The target is a TraK domain-containing protein from Arsenophonus nasoniae.

Target sequence: MNKLLFCLSFMLISTSIRAESLTVSPHSVVRLSVSNREPNVIAVMNDRIVEANSAAGKLADKKATDSGALIFTTEETTPFSLYIETEKGFGFTVNAIPVKKSQGINVSVMNAEAKADAVAQAWEK

Starting binder sequence: PNMLAVFEVLQSYYGDELEEMKRYLMEFVQARIDKAIEELNQNGDKIEKLISILKDLLKAIENAQSLEEIKEASEKFDKEVEALENQ

Predicted starting complex, target first:
């Protein structure tokens, strides 16, 4: 009886294909609901995350991708701070609010100052 | 000024998100209108023409139903400003 093999093929879970974007000013604090069940992803557009720090033990696992995105997990149930710094010197704090979600976040951050500066330079040319 | 370059920079951030592109570009153009009006009190006819060209651009962006229409409006603006500067 091969019914167990068919059950495995039906347990395909699809995650959302749309990454959310967020505009963040340098040195600011942003509130973000993060999963405490699944990995979360934060990336910074046109930049690379090189540092992600929290109080000891708040991140159960963290990893940088080849593209400079941050992947992290947490087991926390109460809010905690996560400081992020990028290769180009952009820094901001995430006030992470853990939630019981079966799907992690996938957020692309826009540096408000870099975007404004790029627009201003383009306008003057 | 180079509105097409501004459009292209913003597209690298917002991609195909039409409403976000429109919102940012309309605020950007409106700020330029406000600045030009402030300068009009001290300058002559060229500033009045620039304000008119900016208002035309603002309306074209507001009415646009696609990013291609915004790109075309940006190119038209750039040509009109170039003509004004060469007078």
């Amino acid at each position: 009886m091969n019914k167990l093999l068919f059950c495995l093929s039906f347990m395909l879970i699809s995650t959302s294909i749309r990454a959310e974007s967020l505009t963040v000013s340098p040195h600011s604090v942003v509130r973000l609901s993060v999963s405490n069940r699944e990995p979360n992803v934060i990336a910074v557009m046109n930049d690379r995350i090189v540092e992600a720090n929290s109080a000891a033990g708040k991140l159960a696992d963290k990893k940088a991708t080849d593209s400079g995105a941050l992947i992290f997990t947490t087991e926390e149930t109460t809010p905690f701070s996560l400081y992020i710094e990028t290769e180009k010197g952009f820094g901001f704090t995430v006030n992470a609010i853990p939630v019981k979600k079966s799907q992690g976040i996938n957020v692309s951050v826009m540096n408000a100052e870099a975007k404004a500066d790029a627009v201003a330079q383009a306008w003057e040319k | 000024p180079n509105m097409l370059a501004v459009f292209e920079v913003l597209q690298s951030y917002y991609g195909d998100e039409l409403e976000e592109m429109k919102r940012y570009l309309m605020e950007f153009v409106q700020a330029r209108i406000d600045k030009a009006i402030e300068e009009l009190n001290q300058n002559g006819d060229k500033i009045e023409k620039l304000i008119s060209i900016l208002k035309d651009l603002l309306k074209a962006i507001e009415n646009a139903q696609s990013l291609e229409e915004i790109k075309e409006a940006s190119e038209k603006f750039d040509k009109e400003v170039e003509a004004l500067e060469n007078q």

Every structure and outcome here is a computational prediction, with nothing measured in a lab.

## Mutant 1

Versus the baseline, which is the starting design, the N2W mutant is probably the weaker binder. The edit swaps a small amide in the binder's N-terminal loop for a bulky aromatic ring. Neither design is placed reliably on the target, so contacts cannot explain the drop.

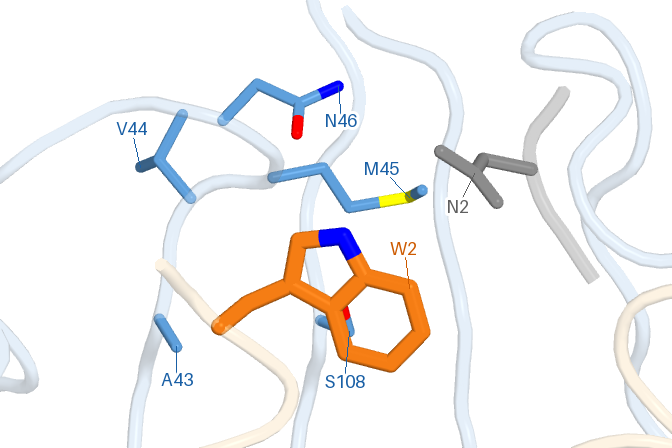
N2W near target A43, V44, M45, N46 and S108, with the old binder overlaid on the new pose; in close-ups, old side chains are gray, new ones orange and target residues blue. Here and below, any dashes link polar atoms that lie close in one sampled model; some don't hold up in repeat predictions, and the text doesn't count them.

## Mutant 2

If V9W and Y13W are applied, binding is predicted to go down. Both edits enlarge side chains on the binder's first helix. The pose is uncertain before and after, and the added aromatic surface does not settle it.

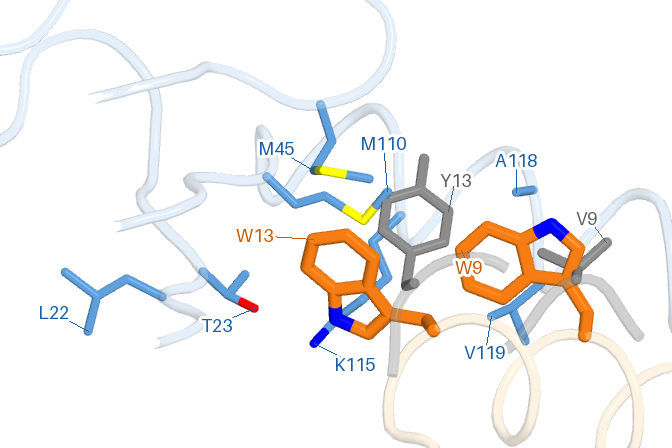
V9W and Y13W with target residues including M45, M110, K115 and V119.

## Mutant 3

Set against the baseline, the Y24N and R32K mutant shows indistinguishable predicted binding. Contacts do emerge on the binder's second helix: N24 grazes target K115, and K32 rests against target W123. They bring no clear gain, so the starting design remains the baseline.

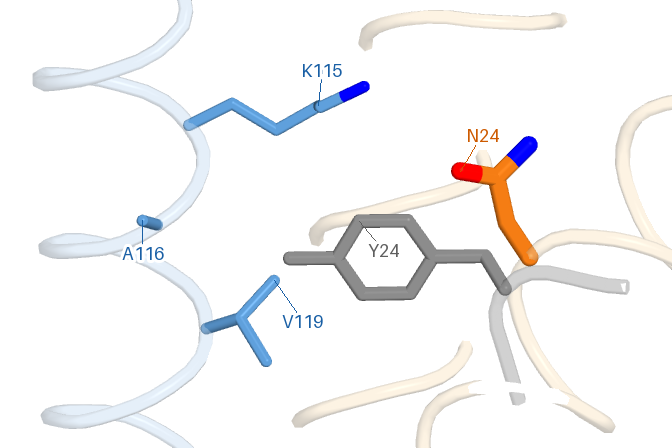
Y24N with target K115, A116 and V119.

## Mutant 4

Versus the baseline, the N43D mutant is probably the stronger binder, and the edit is kept. The design now takes a defined pose, with its first two helices against the target helix spanning A114 to W123. D43 itself makes no consistent target contact. It sits in the loop just before the binder's third helix, where a negative charge might stabilize the helix's start.

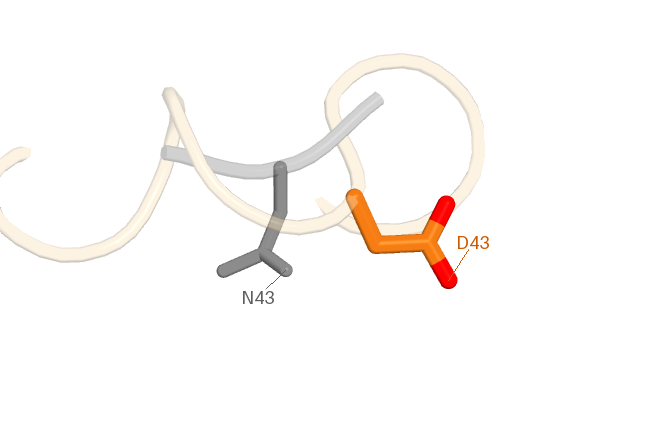
N43D, with the old binder overlaid on the new pose and no target residue close enough to draw.

## Mutant 5

If A5Q and F28R are applied, binding is expected to fall sharply. In the baseline, binder A5 meets target A122, while binder F28 lies against target V119 and W123. The mutant has no dependable pose. Longer, polar side chains plausibly suit this greasy patch poorly, though either edit could be responsible.

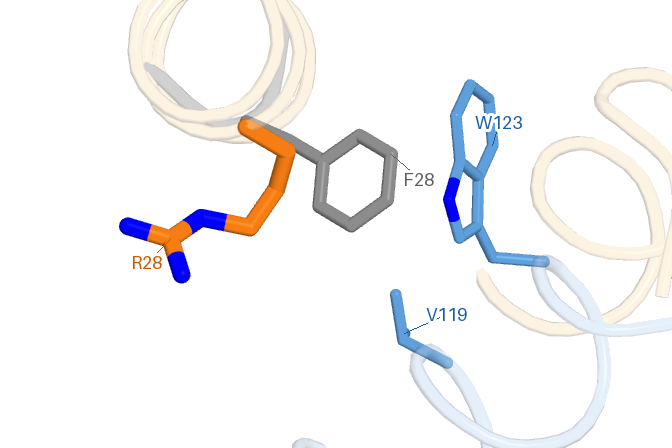
F28R with target V119 and W123, the mutant overlaid on the baseline pose.

## Mutant 6

Set against the baseline, the V9I and Y14R mutant shows inferior predicted binding. Binder V9 had nestled against target A118 and V119, and binder Y14 had touched target M110 and K115, hydrogen bonding to the lysine. The pose now becomes uncertain. Arginine may be repelled by K115, and isoleucine may crowd the helix, but the effects are not separated.

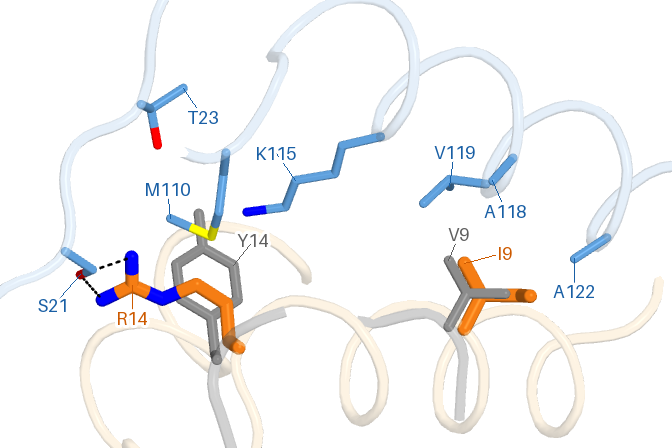
V9I and Y14R with target residues including M110, K115, A118 and V119.

## Mutant 7

Versus the baseline, the V6W and L10W mutant is probably a much weaker binder. Binder V6 had fitted among target V119, A122 and W123, with binder L10 against target K115 and V119 one turn along. No reliable pose remains. The tryptophans are hydrophobic too, so the likely problem is too much bulk between closely packed helices.

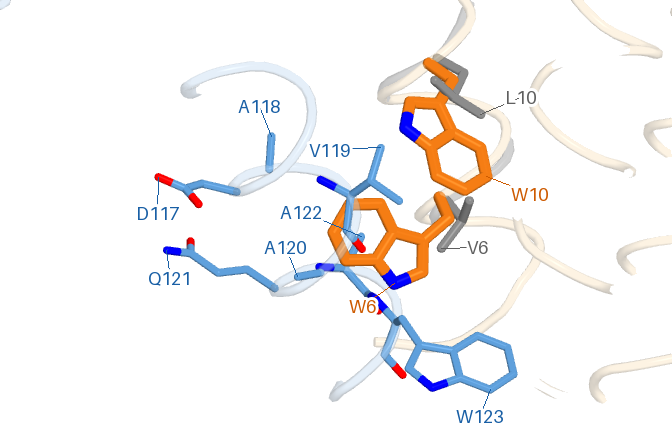
V6W and L10W with target D117 through W123, the mutant overlaid on the baseline pose.

## Mutant 8

If V9A and Y24W are applied, predicted binding drops steeply. Target V119 had been flanked by binder V9, which also met A118, and binder Y24, which also met K115. Shrinking one side chain while enlarging the other leaves the pose undefined, perhaps by spoiling the fit around V119.

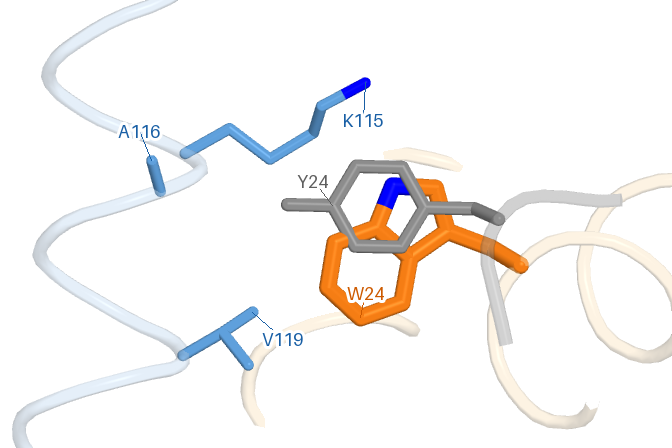
Y24W with target K115, A116 and V119.

## Mutant 9

Set against the baseline, the I47Y mutant shows superior predicted binding, and the edit joins N43D. Position 47 lies in the binder's third helix, and neither isoleucine nor tyrosine holds a contact with the target there. The interface offers no explanation for the gain.

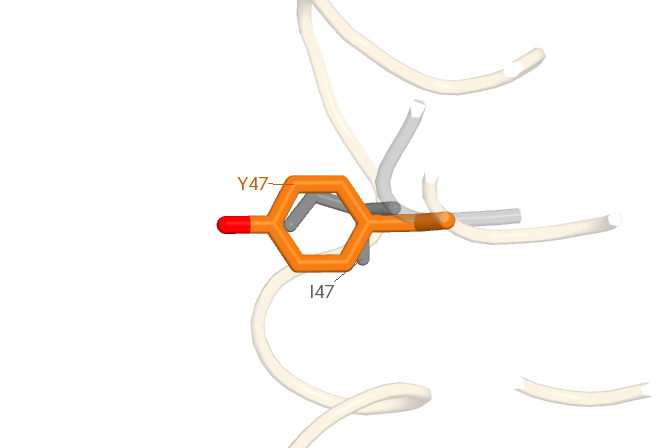
I47Y, with no target residue close enough to draw.

## Mutant 10

Versus the baseline, the A5R and Y13F mutant is probably far weaker. Binder A5 had faced target A122, and binder Y13 had lain across target M45, M110 and K115. The mutant cannot be placed with confidence. Both mutants that lengthen A5 fare badly, hinting at limited room, but each has a second edit, here the loss of the tyrosine hydroxyl.

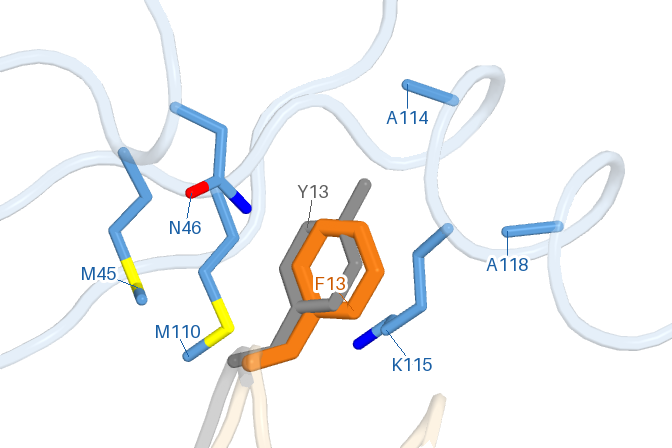
Y13F with target residues including M45, N46, M110 and K115.

## Mutant 11

If N2Y and M3L are applied, binding is predicted to decline. Binder Y2 keeps the backbone-to-backbone hydrogen bond that N2 made with target W123 and adds contact with target K125. Binder L3 touches W123, as M3 did. With these contacts preserved and even extended, the reason for the decline is unclear.

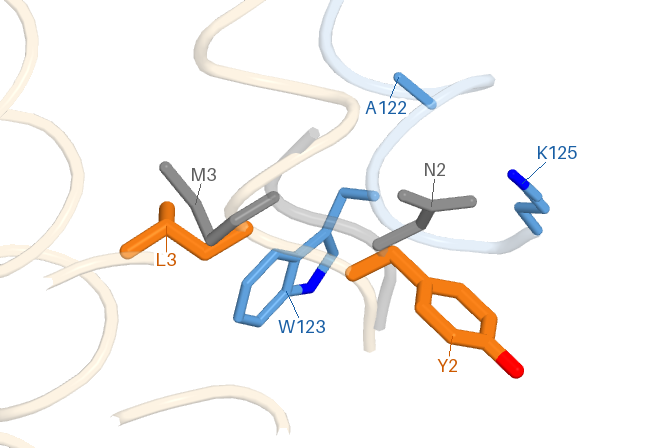
N2Y and M3L with target A122, W123 and K125.

## Mutant 12

Set against the baseline, the N2Q mutant shows poorer predicted binding. Binder Q2 leans on target W123 and hydrogen bonds to its backbone, in place of the main-chain pairing made by N2, while binder P1 loses touch with W123. Tryptophan, tyrosine and glutamine all appear at position 2 in weaker mutants, suggesting that the compact asparagine better suits the start of the helix.

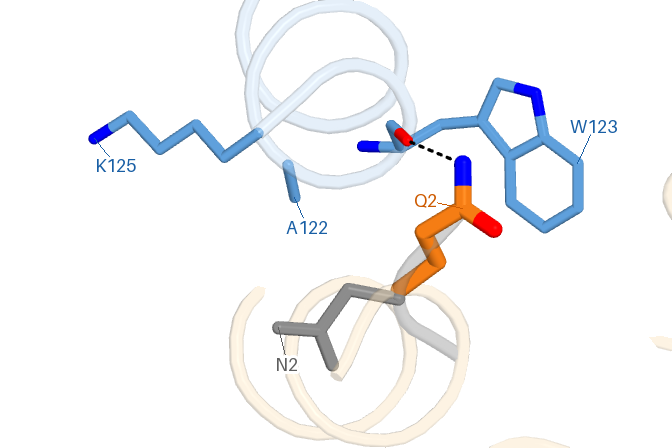
N2Q with target A122, W123 and K125.

## Mutant 13

Versus the baseline, the F77N mutant is probably the weaker binder. F77 reaches from the binder's fourth helix to target W123, a contact the short, polar asparagine does not maintain. Binder Y24 also loses its hold on target K115 and V119. The phenyl ring therefore seems both to cover W123 and to support the wider binding face.

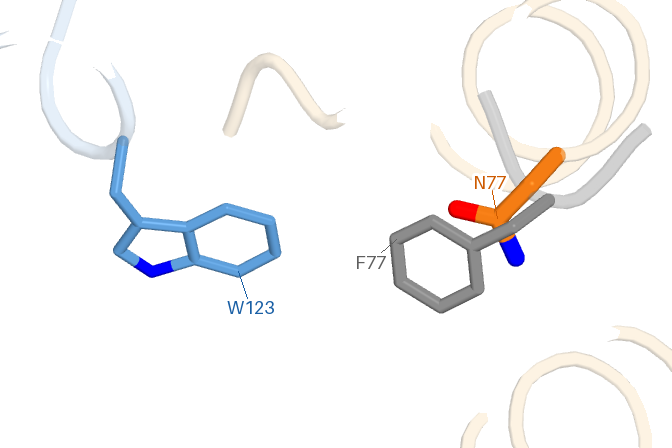
F77N with target W123.

## Mutant 14

If V9D is applied, binding is expected to go down markedly. The valine's packing against target A118 and V119 gives way to an uncertain pose, likely because burying a charge against nonpolar side chains is costly. Only this mutant isolates position 9, but the losses involving tryptophan, isoleucine and alanine are consistent with a site that needs valine's size as well as its hydrophobicity.

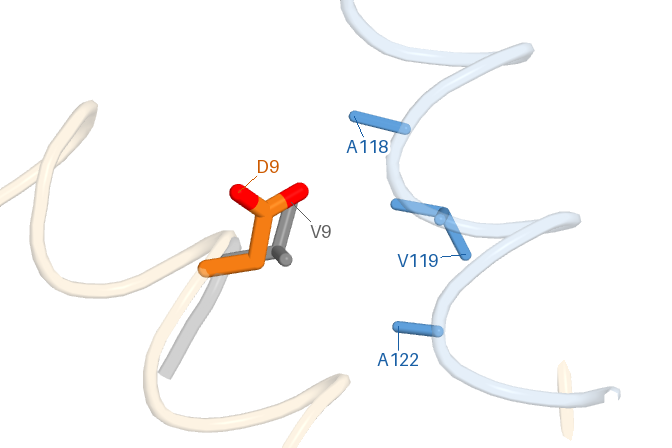
V9D with target A118, V119 and A122, the mutant overlaid on the baseline pose.

## Mutant 15

Set against the baseline, the G44P and D78N mutant shows superior predicted binding, and both edits are carried forward. Neither position engages the target consistently, before or after. Proline may stiffen the start of the binder's third helix, while D78N removes a charge beside F77 in the fourth. Contacts do not show which matters.

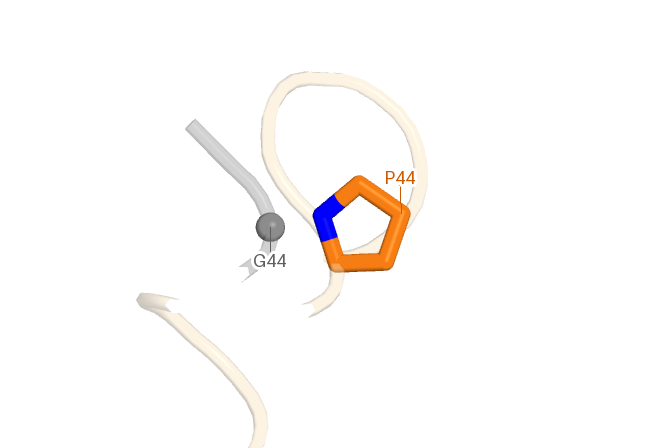
G44P, with no target residue close enough to draw.

## Mutant 16

Versus the baseline, the P1S mutant is probably about as good a binder. Serine touches target W123 as proline did. Binder M3 loses contact with W123, and the hydrogen bond from binder S12 to target N46 disappears, apparently at little cost. The edit is not kept.

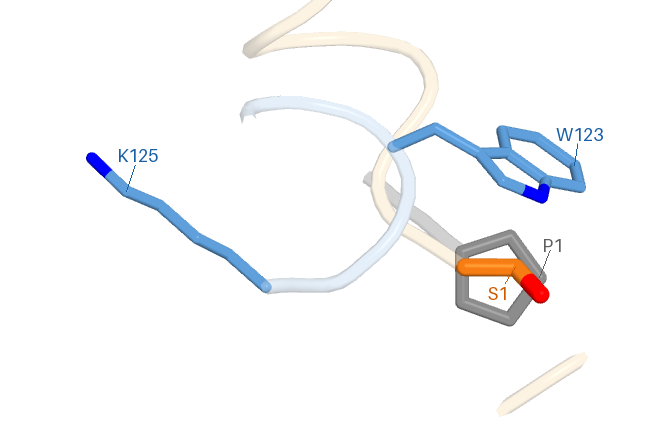
P1S with target W123 and K125.

## Mutant 17

If P1R is applied, predicted binding stays flat. Arginine also rests on target W123, while binder L10 slips from target K115 and the bond between binder S12 and target N46 is again absent. The binder's first position seems tolerant of size and charge, and the baseline keeps its proline.

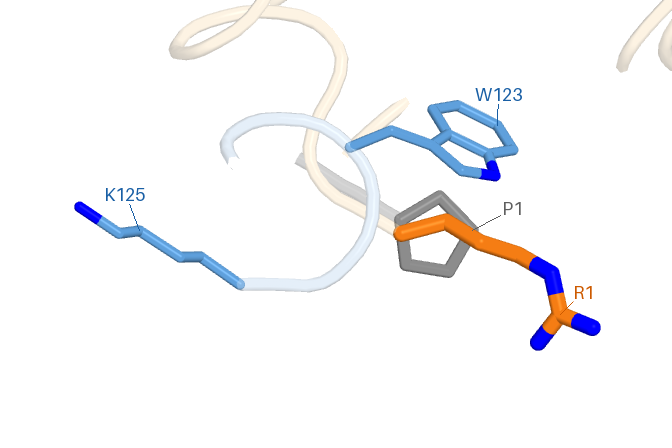
P1R with target W123 and K125.

## Mutant 18

Set against the baseline, the E85N mutant shows much the same predicted binding. This position, near the end of the binder's fourth helix, has no lasting target contact with either side chain. Its charge appears to matter little, and the baseline is unchanged.

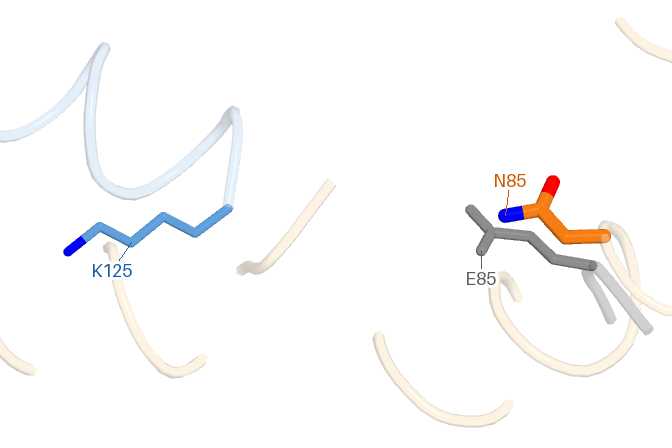
E85N with target K125.

## Mutant 19

Versus the baseline, the E20G and I70V mutant is probably the stronger binder, and both edits are kept. Neither position, in the binder's second and fourth helices respectively, holds a target contact before or after. However, binder E17 gains a hydrogen bond to target S21. Glycine may let the nearby loop adjust, though neither edit is tested alone.

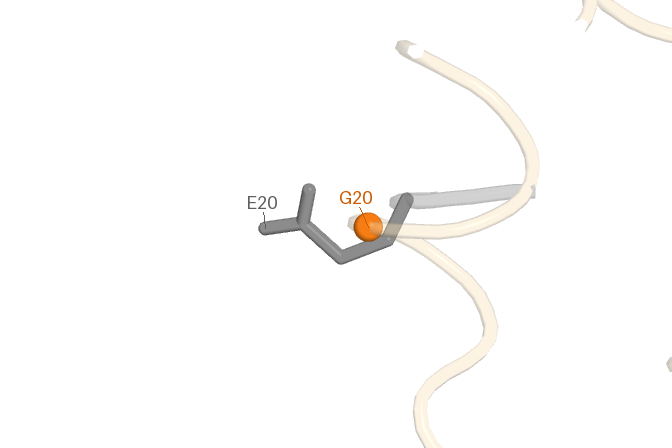
E20G, with no target residue close enough to draw.

## The final design

Mutant 19 is the best design overall, carrying E20G, N43D, G44P, I47Y, I70V and D78N. It has a confidently modelled interface and is predicted to bind far better than the starting design.

Final sequence: PNMLAVFEVLQSYYGDELEGMKRYLMEFVQARIDKAIEELNQDPDKYEKLISILKDLLKAIENAQSLEEVKEASEKFNKEVEALENQ

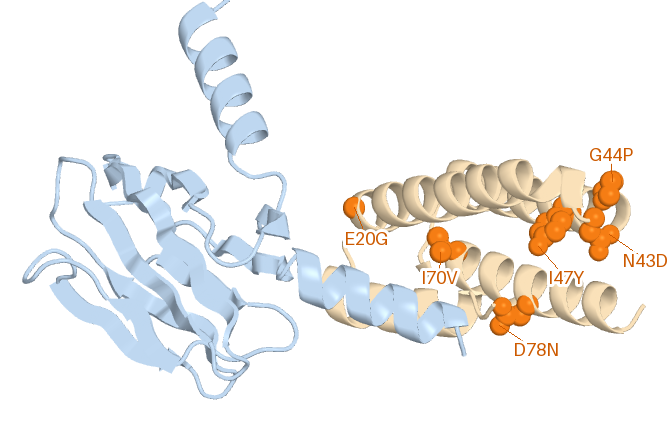
The final complex, with the target pale blue, the binder pale orange and side chains that differ from the start as orange spheres.

## What this target wants

The predictions favor a closely fitted hydrophobic face against the target helix bearing K115, A118, V119, A122 and W123. On the binder's first helix, that means a small A5, compact V6 and V9, and an aliphatic L10. Aromatic Y24, F28 and F77 complete the cover over V119 and W123, with M3 and R32 also meeting W123. Single edits support V9 and F77, while the evidence for the others comes from paired edits and modelled contacts.

At one end of this face, the predictions favor asparagine at binder position 2, whose backbone bonds to target W123, and leave position 1 fairly free. At the other, they favor binder Y13 against target M45, N46, M110 and K115, and binder Y14 against M110 with a hydrogen bond to K115. Binder S12 and E17 add hydrogen bonds to target N46 and S21, though the S12 bond appears dispensable.

The predictions disfavor charged or polar replacements in the hydrophobic patch, tryptophans crowded onto the contact face, and larger side chains at position 2. Every retained edit lies at a position without consistent target contact, so the favored approach is to preserve this face and refine the scaffold that presents it.